Designing a minibinder against MraZ

The target is the bacterial transcriptional regulator MraZ: MPFTGQAEGTIDAKQRLAIPAKFRNRWSPEQDGQTWFCVPWPETGALRLYTEKMHNDLFTAGRRDPSLTPDEDQAELDVILHSVTEQVDVDSNNRIRLPAWQVEALKLPKEVIVLGAGDRLEIRARDEWQSEFNDRLSKMAQLSKTLSARKPTT

The starting design is a 65-residue minibinder: SEREELERAEKALIKVFPELAELWKELKRTSDPEERKRIKKKIRRKEWEVHRAAVAVNRARRRLQ

Computed backbone of the complex, before any changes:
Amino acid sequence: MPFTGQAEGTIDAKQRLAIPAKFRNRWSPEQDGQTWFCVPWPETGALRLYTEKMHNDLFTAGRRDPSLTPDEDQAELDVILHSVTEQVDVDSNNRIRLPAWQVEALKLPKEVIVLGAGDRLEIRARDEWQSEFNDRLSKMAQLSKTLSARKPTT
Amino acid sequence: SEREELERAEKALIKVFPELAELWKELKRTSDPEERKRIKKKIRRKEWEVHRAAVAVNRARRRLQ
Repeated sequence: MPFTGQAEGTIDAKQRLAIPAKFRNRWSPEQDGQTWFCVPWPETGALRLYTEKMHNDLFTAGRRDPSLTPDEDQAELDVILHSVTEQVDVDSNNRIRLPAWQVEALKLPKEVIVLGAGDRLEIRARDEWQSEFNDRLSKMAQLSKTLSARKPTT
Repeated sequence: SEREELERAEKALIKVFPELAELWKELKRTSDPEERKRIKKKIRRKEWEVHRAAVAVNRARRRLQ
């Protein structure tokens, strides 16, 4: 799935980040709640922000039908991710106070990019995102060769 | 103190989390299937170290409450 948008952001001295206006139209306190869940993602070095509804949907997906969660590794990963997930609130200025330990652990700079990623927002270091994007373009060329050997598209 | 315990636990979490991120970087630049399997095992072990550090932080926070 392609990314659907991005906006530059700045993490201030109190670890607060404004939710970009372009993403607020997908969020409603009445439907999604005032609470966000912030998950540090070591694979990409990103912070993932889920609305309460989106986080609850992800968290309960396997519990809706046990036959849909056969992967023990996924269940184990969920426990670990939950232990590092922090609940954060949106203030009256549409800013989220990011957990200081997560910002420090991921070494997030002040200058970030906020990405719309379908079921979540992602906060990435701006320079690192550019580098990761270039690397992904190189890997997509390699992946295209692999997938062409299997005869699927994209 | 209880505040010092929290700071110590947070430092541990801040230390081990980048180690996990580094293992993911190593995995991304590794193509050999057997070596990838080995790195994935290291990632799984480090994930549990991160989990234990996070539990320690949560415990310390409760003691301050």

The site spans two neighboring patches of the target. The binder's first helix lies across P40, the loop residues P42 and E43, and a helical stretch bearing W101, E104, A105 and L106. Its second helix follows the target from D73 and E76 past I80 and S83 to the strand residue E86.

All the structures and effects below are computed predictions, plausible but untested by experiment. Each mutant is made from and compared with the current lead, which at first is the starting design.

What does L20T+H51L do? The pair is predicted to destabilize the complex severely. The binder's L20 rested against the target's P42, while H51 touched I80 and hydrogen-bonded to S83. The mutant cannot be placed reliably on the target. Threonine offers less nonpolar surface and leucine cannot make that hydrogen bond, so either change could be responsible.

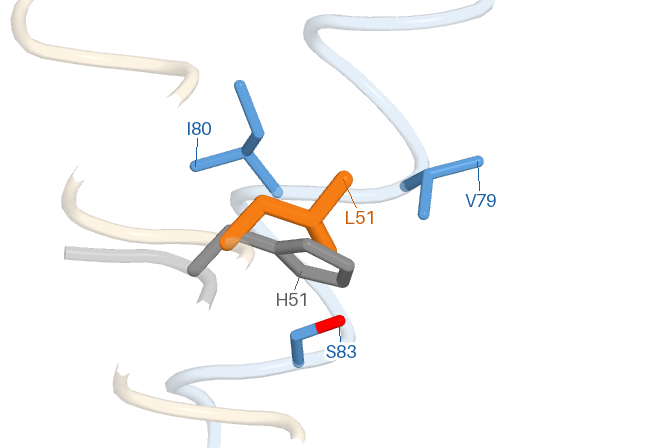
H51L near the target's V79, I80 and S83, with the old side chain in gray, the new one in orange and target residues in blue. Here and below, any dashes link polar atoms that lie close in one sampled model; only those that persist from model to model count as bonds in the text.

How does a larger side chain fare in A21Y? Predicted stability is essentially unchanged. Alanine touched the target's P42, whereas tyrosine reaches along the loop to E43, T44 and G45 and hydrogen-bonds to the T44 backbone. There is evidently room for the ring, but its added contacts bring no net gain.

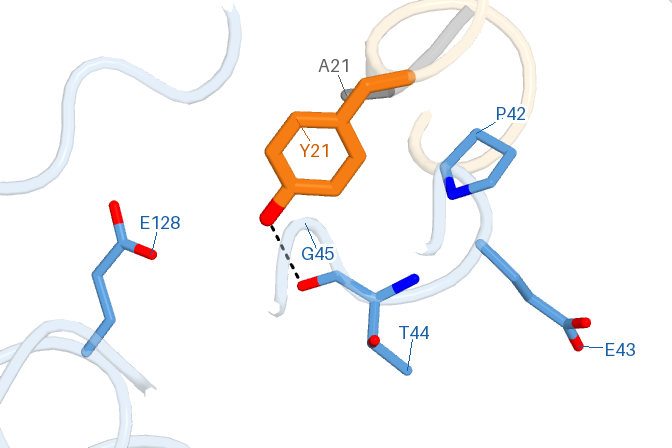
A21Y with the target's P42, E43, T44, G45 and E128.

What about L13M+N58D? This mutant is predicted to destabilize the complex. Methionine keeps leucine's contact with the target's W101 and also reaches V84. Asparagine only grazed the target's S83, and aspartate makes no lasting contact. The contacts offer little explanation, though methionine's flexibility or a new negative charge facing a fairly acidic surface might carry a cost.

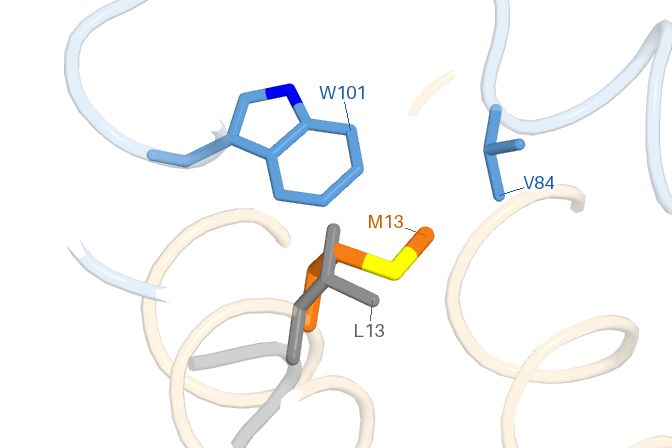
L13M beside the target's V84 and W101.

What follows from trimming a side chain with I14V? The complex is predicted to be about as stable as before. Valine meets the target's W101 and E104 just as isoleucine did, suggesting that either compact, branched hydrophobic residue can cover this spot.

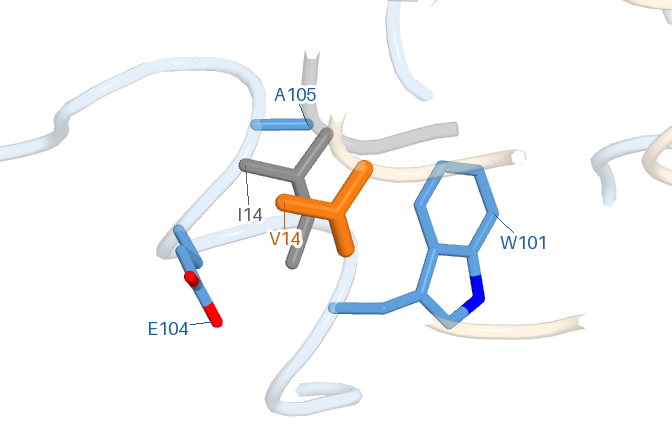
I14V with the target's W101, E104 and A105.

How does A21Y+E47I compare? The combination is predicted to destabilize the complex. Tyrosine again lies along the target's loop and bonds to the T44 backbone, this time retaining P42. The binder's position 47 switches from the target's I80 to E76, and W48 loses its contact with E76 as R44 gains one. The binder's K28 also trades its backbone hydrogen bond to the target's E43 for a salt bridge. Since A21Y alone was neutral, suspicion falls on isoleucine, whose branched shape may unsettle the second helix's fit.

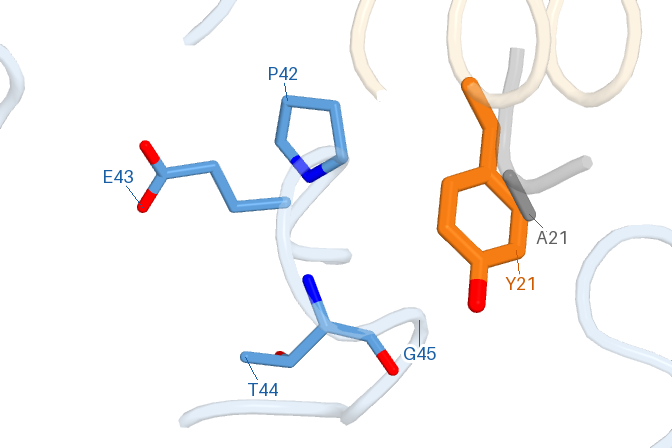
A21Y along the target's P42, E43, T44 and G45.

What does N58H do by itself? It leaves predicted stability much the same. Where asparagine brushed the target's S83, histidine hydrogen-bonds to that residue's backbone. A bond near the edge of an interface competes with water, which may be why it adds so little.

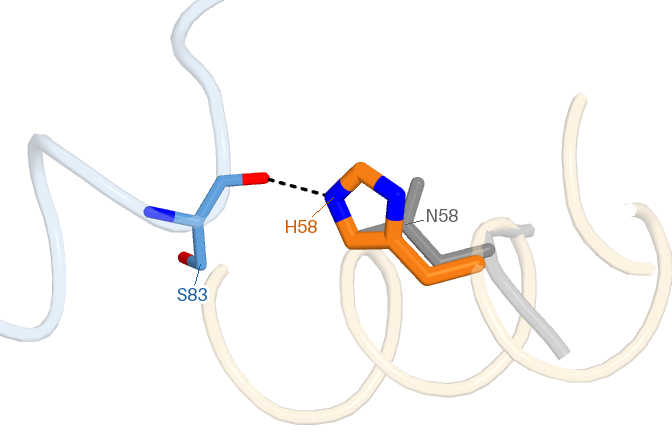
N58H next to the target's S83.

What happens when two tryptophans are replaced in W24R+W48L? The model predicts a destabilized complex. Arginine still lies against the target's P42 and E43, but leucine loses the hold that W48 had on E76 and I80. The binder's K28 hydrogen bond to E43 and R44 salt bridge to D73 disappear, and its E47 comes close to the like-charged E76 of the target. The broad rings probably help seat the helices, although their separate roles are unresolved.

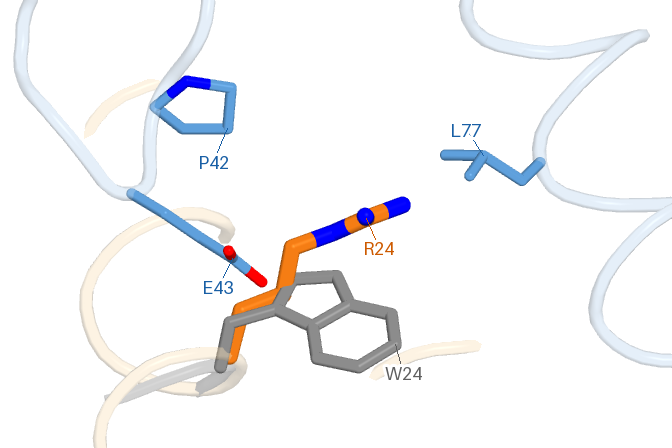
W24R with the target's P42, E43 and L77, the old binder overlaid on the new pose.

How does swapping one ring for another in F17H turn out? It is predicted to destabilize the complex greatly. Phenylalanine nestled among the target's P40, P42, W101, A105 and L106, and with histidine no dependable binding arrangement emerges. The likely reason is that a smaller, polar ring fills this hydrophobic pocket poorly and finds few partners there for its nitrogens.

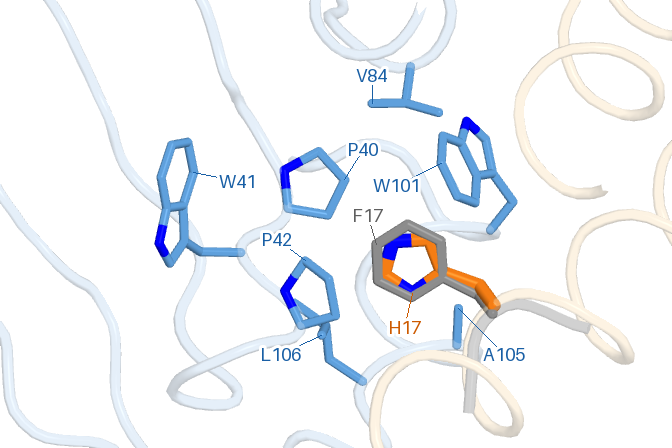
F17H among the target's P40, W41, P42, V84, W101, A105 and L106.

What is the effect of R44V+R61P? Together they are predicted to destabilize the complex. The binder's R44 formed a salt bridge with the target's D73, and R61 with E86. Neither replacement stays in touch with the target, although the binder's E10 now meets W101. Proline disrupts helices and valine is a poor helix former, so the cost could lie in the binder's shape as well as in lost charge pairing.

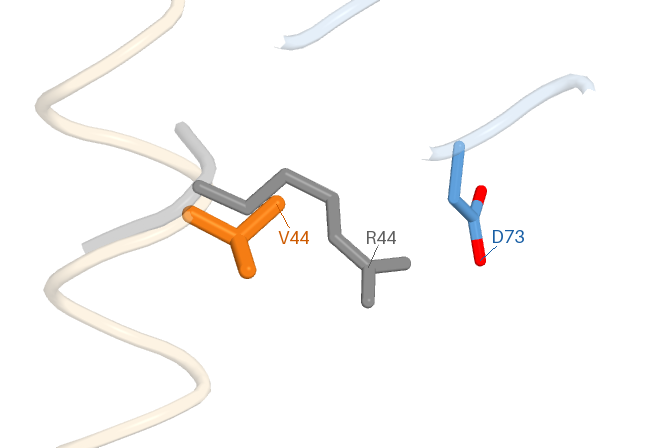
The binder's R44V near the target's D73.

What about A21V? This mutation is predicted to stabilize the complex, and the mutant becomes the current lead. Valine keeps alanine's contact with the target's P42. Meanwhile the binder's F17 reaches V84, and R44 adds a salt bridge to E76. A compact hydrophobic group plausibly fits snugly against the proline, where tyrosine extended its bulk along the loop.

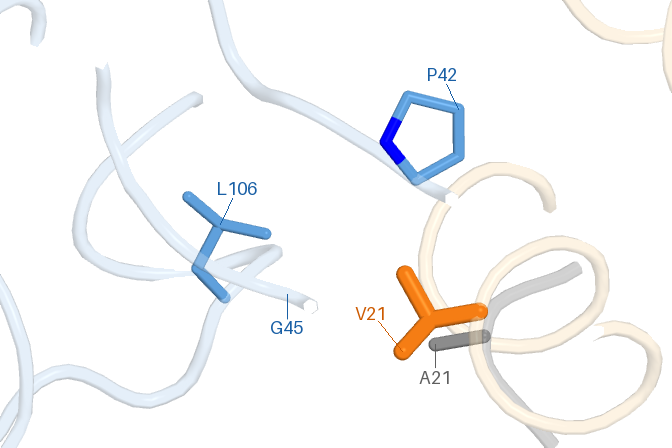
A21V with the target's P42, G45 and L106.

With V21 in place, how does L20M+R44T fare? It is predicted to destabilize the complex. Methionine still touches the target's P42, but threonine gives up arginine's salt bridges to D73 and E76 and only skims E76. The binder's F17 also loses contact with A105. Looser packing around the pocket or threonine's poor fit to a helix could contribute, but the two mutations cannot be separated here.

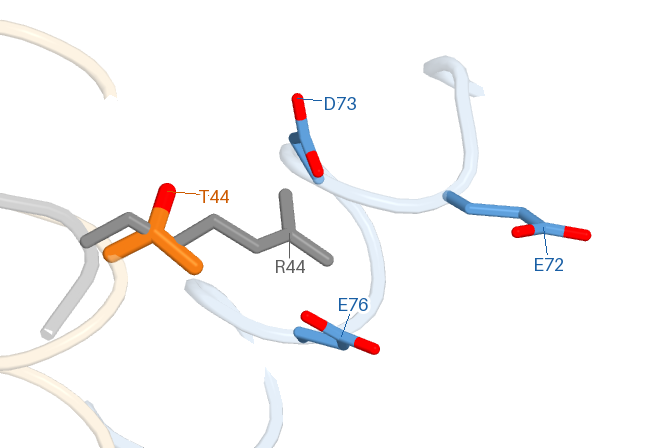
The binder's R44T near the target's E72, D73 and E76.

What does N58H do alongside V21? Again, predicted stability hardly moves. Histidine turns a glancing contact with the target's S83 into a backbone hydrogen bond, while the binder's R44 loses its salt bridge to E76. The mutant is set aside.

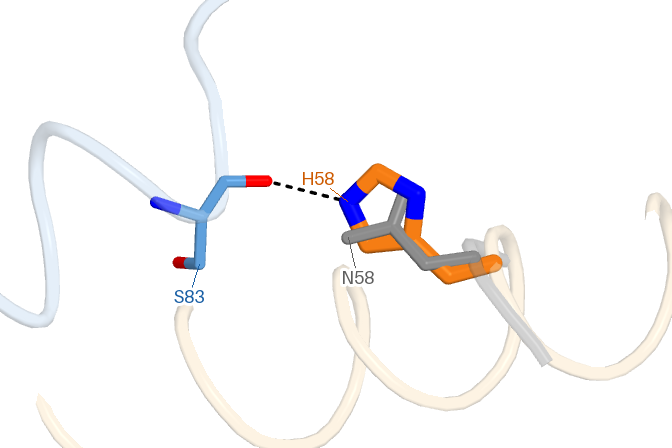
N58H and the target's S83.

And the pair P18Q+N58H? It is predicted to stabilize the complex, and both mutations join V21 in the current lead. Glutamine keeps proline's contact with the target's A105 and adds a hydrogen bond to the E104 backbone, while histidine bonds to S83 as before. The binder's I14 gains contact with A105 and W48 with I80, though F17 leaves V84. Because N58H alone was neutral on the same design, P18Q is the likely source of the gain. Glutamine can donate a hydrogen bond, which proline cannot, and it may also relax the helix.

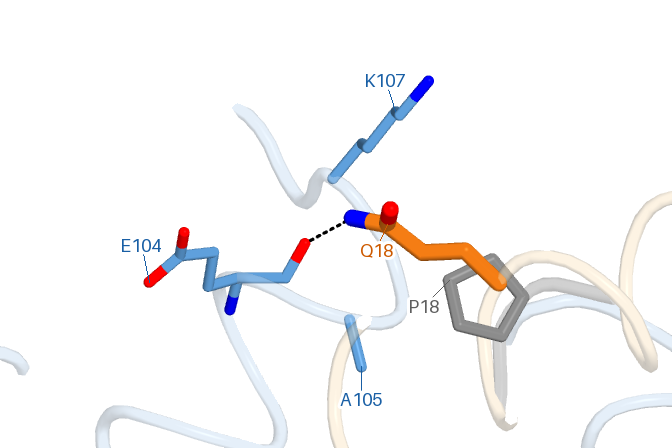
P18Q beside the target's E104, A105 and K107.

What comes of R44N? No appreciable change in stability is predicted, and the lead keeps arginine. The salt bridges to the target's D73 and E76 vanish, and asparagine finds no regular partner. These bridges therefore seem dispensable. The earlier losses with valine or threonine here may have come from the accompanying mutations or from their branched shapes.

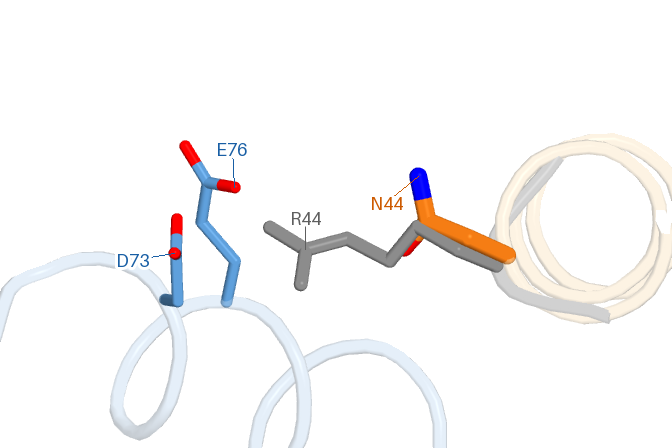
The binder's R44N near the target's D73 and E76.

How does an aromatic ring do in I14F? A large destabilization is predicted. Phenylalanine touches the same target residues as isoleucine, W101, E104 and A105, but its neighbors shift. The binder's F17 loses A105 and L106 while gaining V84, and Q18 loses its hydrogen bond to E104. As valine was tolerated earlier, the ring is probably too bulky to let these neighbors settle.

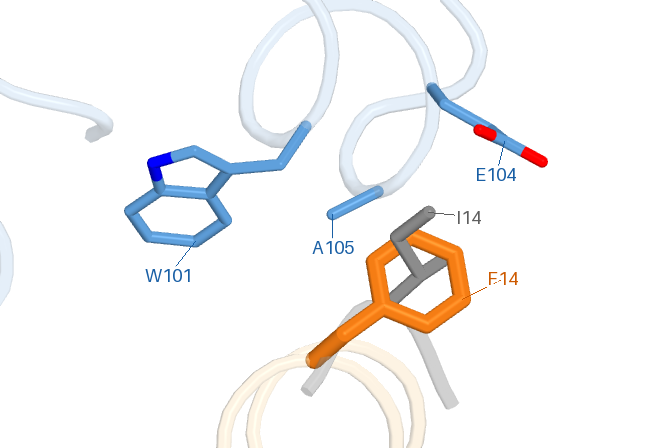
I14F against the target's W101, E104 and A105.

What does I14K+Q18M bring? It is predicted to destabilize the complex sharply. Lysine forms a salt bridge with the target's E104 and still touches A105, but abandons W101. Methionine keeps A105 yet cannot make glutamine's hydrogen bond to E104. The binder's F17 gains V84, and H51 loses I80. The new charge pair apparently fails to compensate, though neither mutation can be blamed alone.

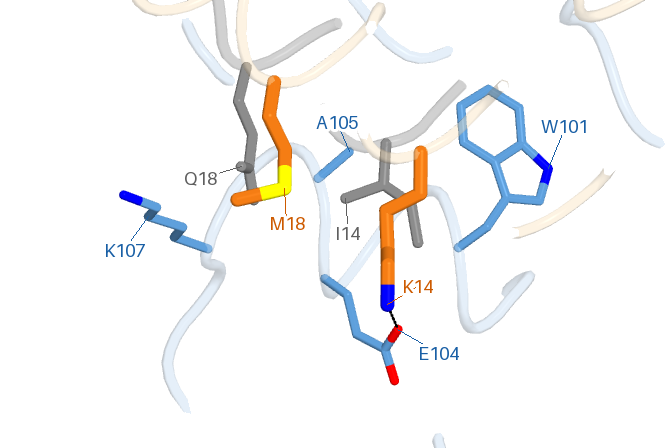
I14K+Q18M with the target's W101, E104, A105 and K107.

What happens with E47A? Predicted stability stays about level, and the mutation is not kept. Alanine touches the target's I80 as glutamate did, while the binder's W48 picks up V79 and H51 lies closer against S83. The charge seems unnecessary, which fits the idea that isoleucine's shape was the trouble at this position.

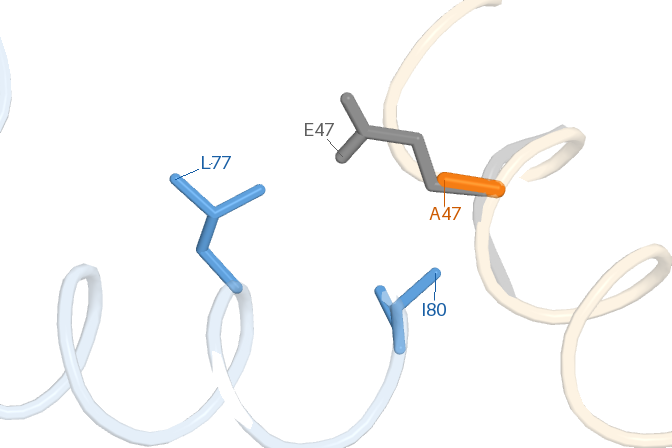
E47A near the target's L77 and I80.

The best design carries P18Q+A21V+N58H. It has a confidently modelled interface and is predicted to form a much more stable complex than the starting design.

Its sequence is: SEREELERAEKALIKVFQELVELWKELKRTSDPEERKRIKKKIRRKEWEVHRAAVAVHRARRRLQ

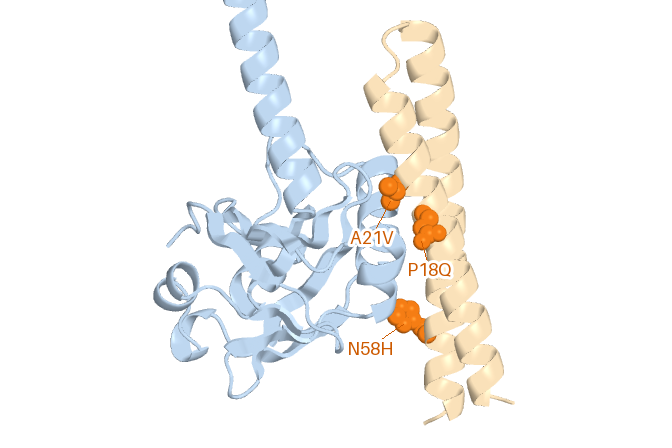
The final complex, with the target in pale blue, the binder in pale orange and the side chains that differ from the start as orange spheres.

The predictions favor a binder anchored by phenylalanine at 17, in the hydrophobic pocket formed by the target's P40, P42, W101, A105 and L106. Around it they favor isoleucine or valine at 14 against W101, valine at 21 against P42, and glutamine at 18 to bond with the E104 backbone. They argue against a polar ring at 17 and a bulky one at 14.

The binder's L13, L20, W24, W48, H51 and R61 are prudent to keep, although each was changed only as part of a pair. Lysine at 14, isoleucine at 47 and proline at 61 likewise appeared only in pairs predicted to destabilize the complex. There is more freedom at 44 (arginine or asparagine), 47 (glutamate or alanine) and 58 (asparagine or histidine). Overall, the predictions reward a close fit around the hydrophobic pocket more than extra polar contacts at the edges.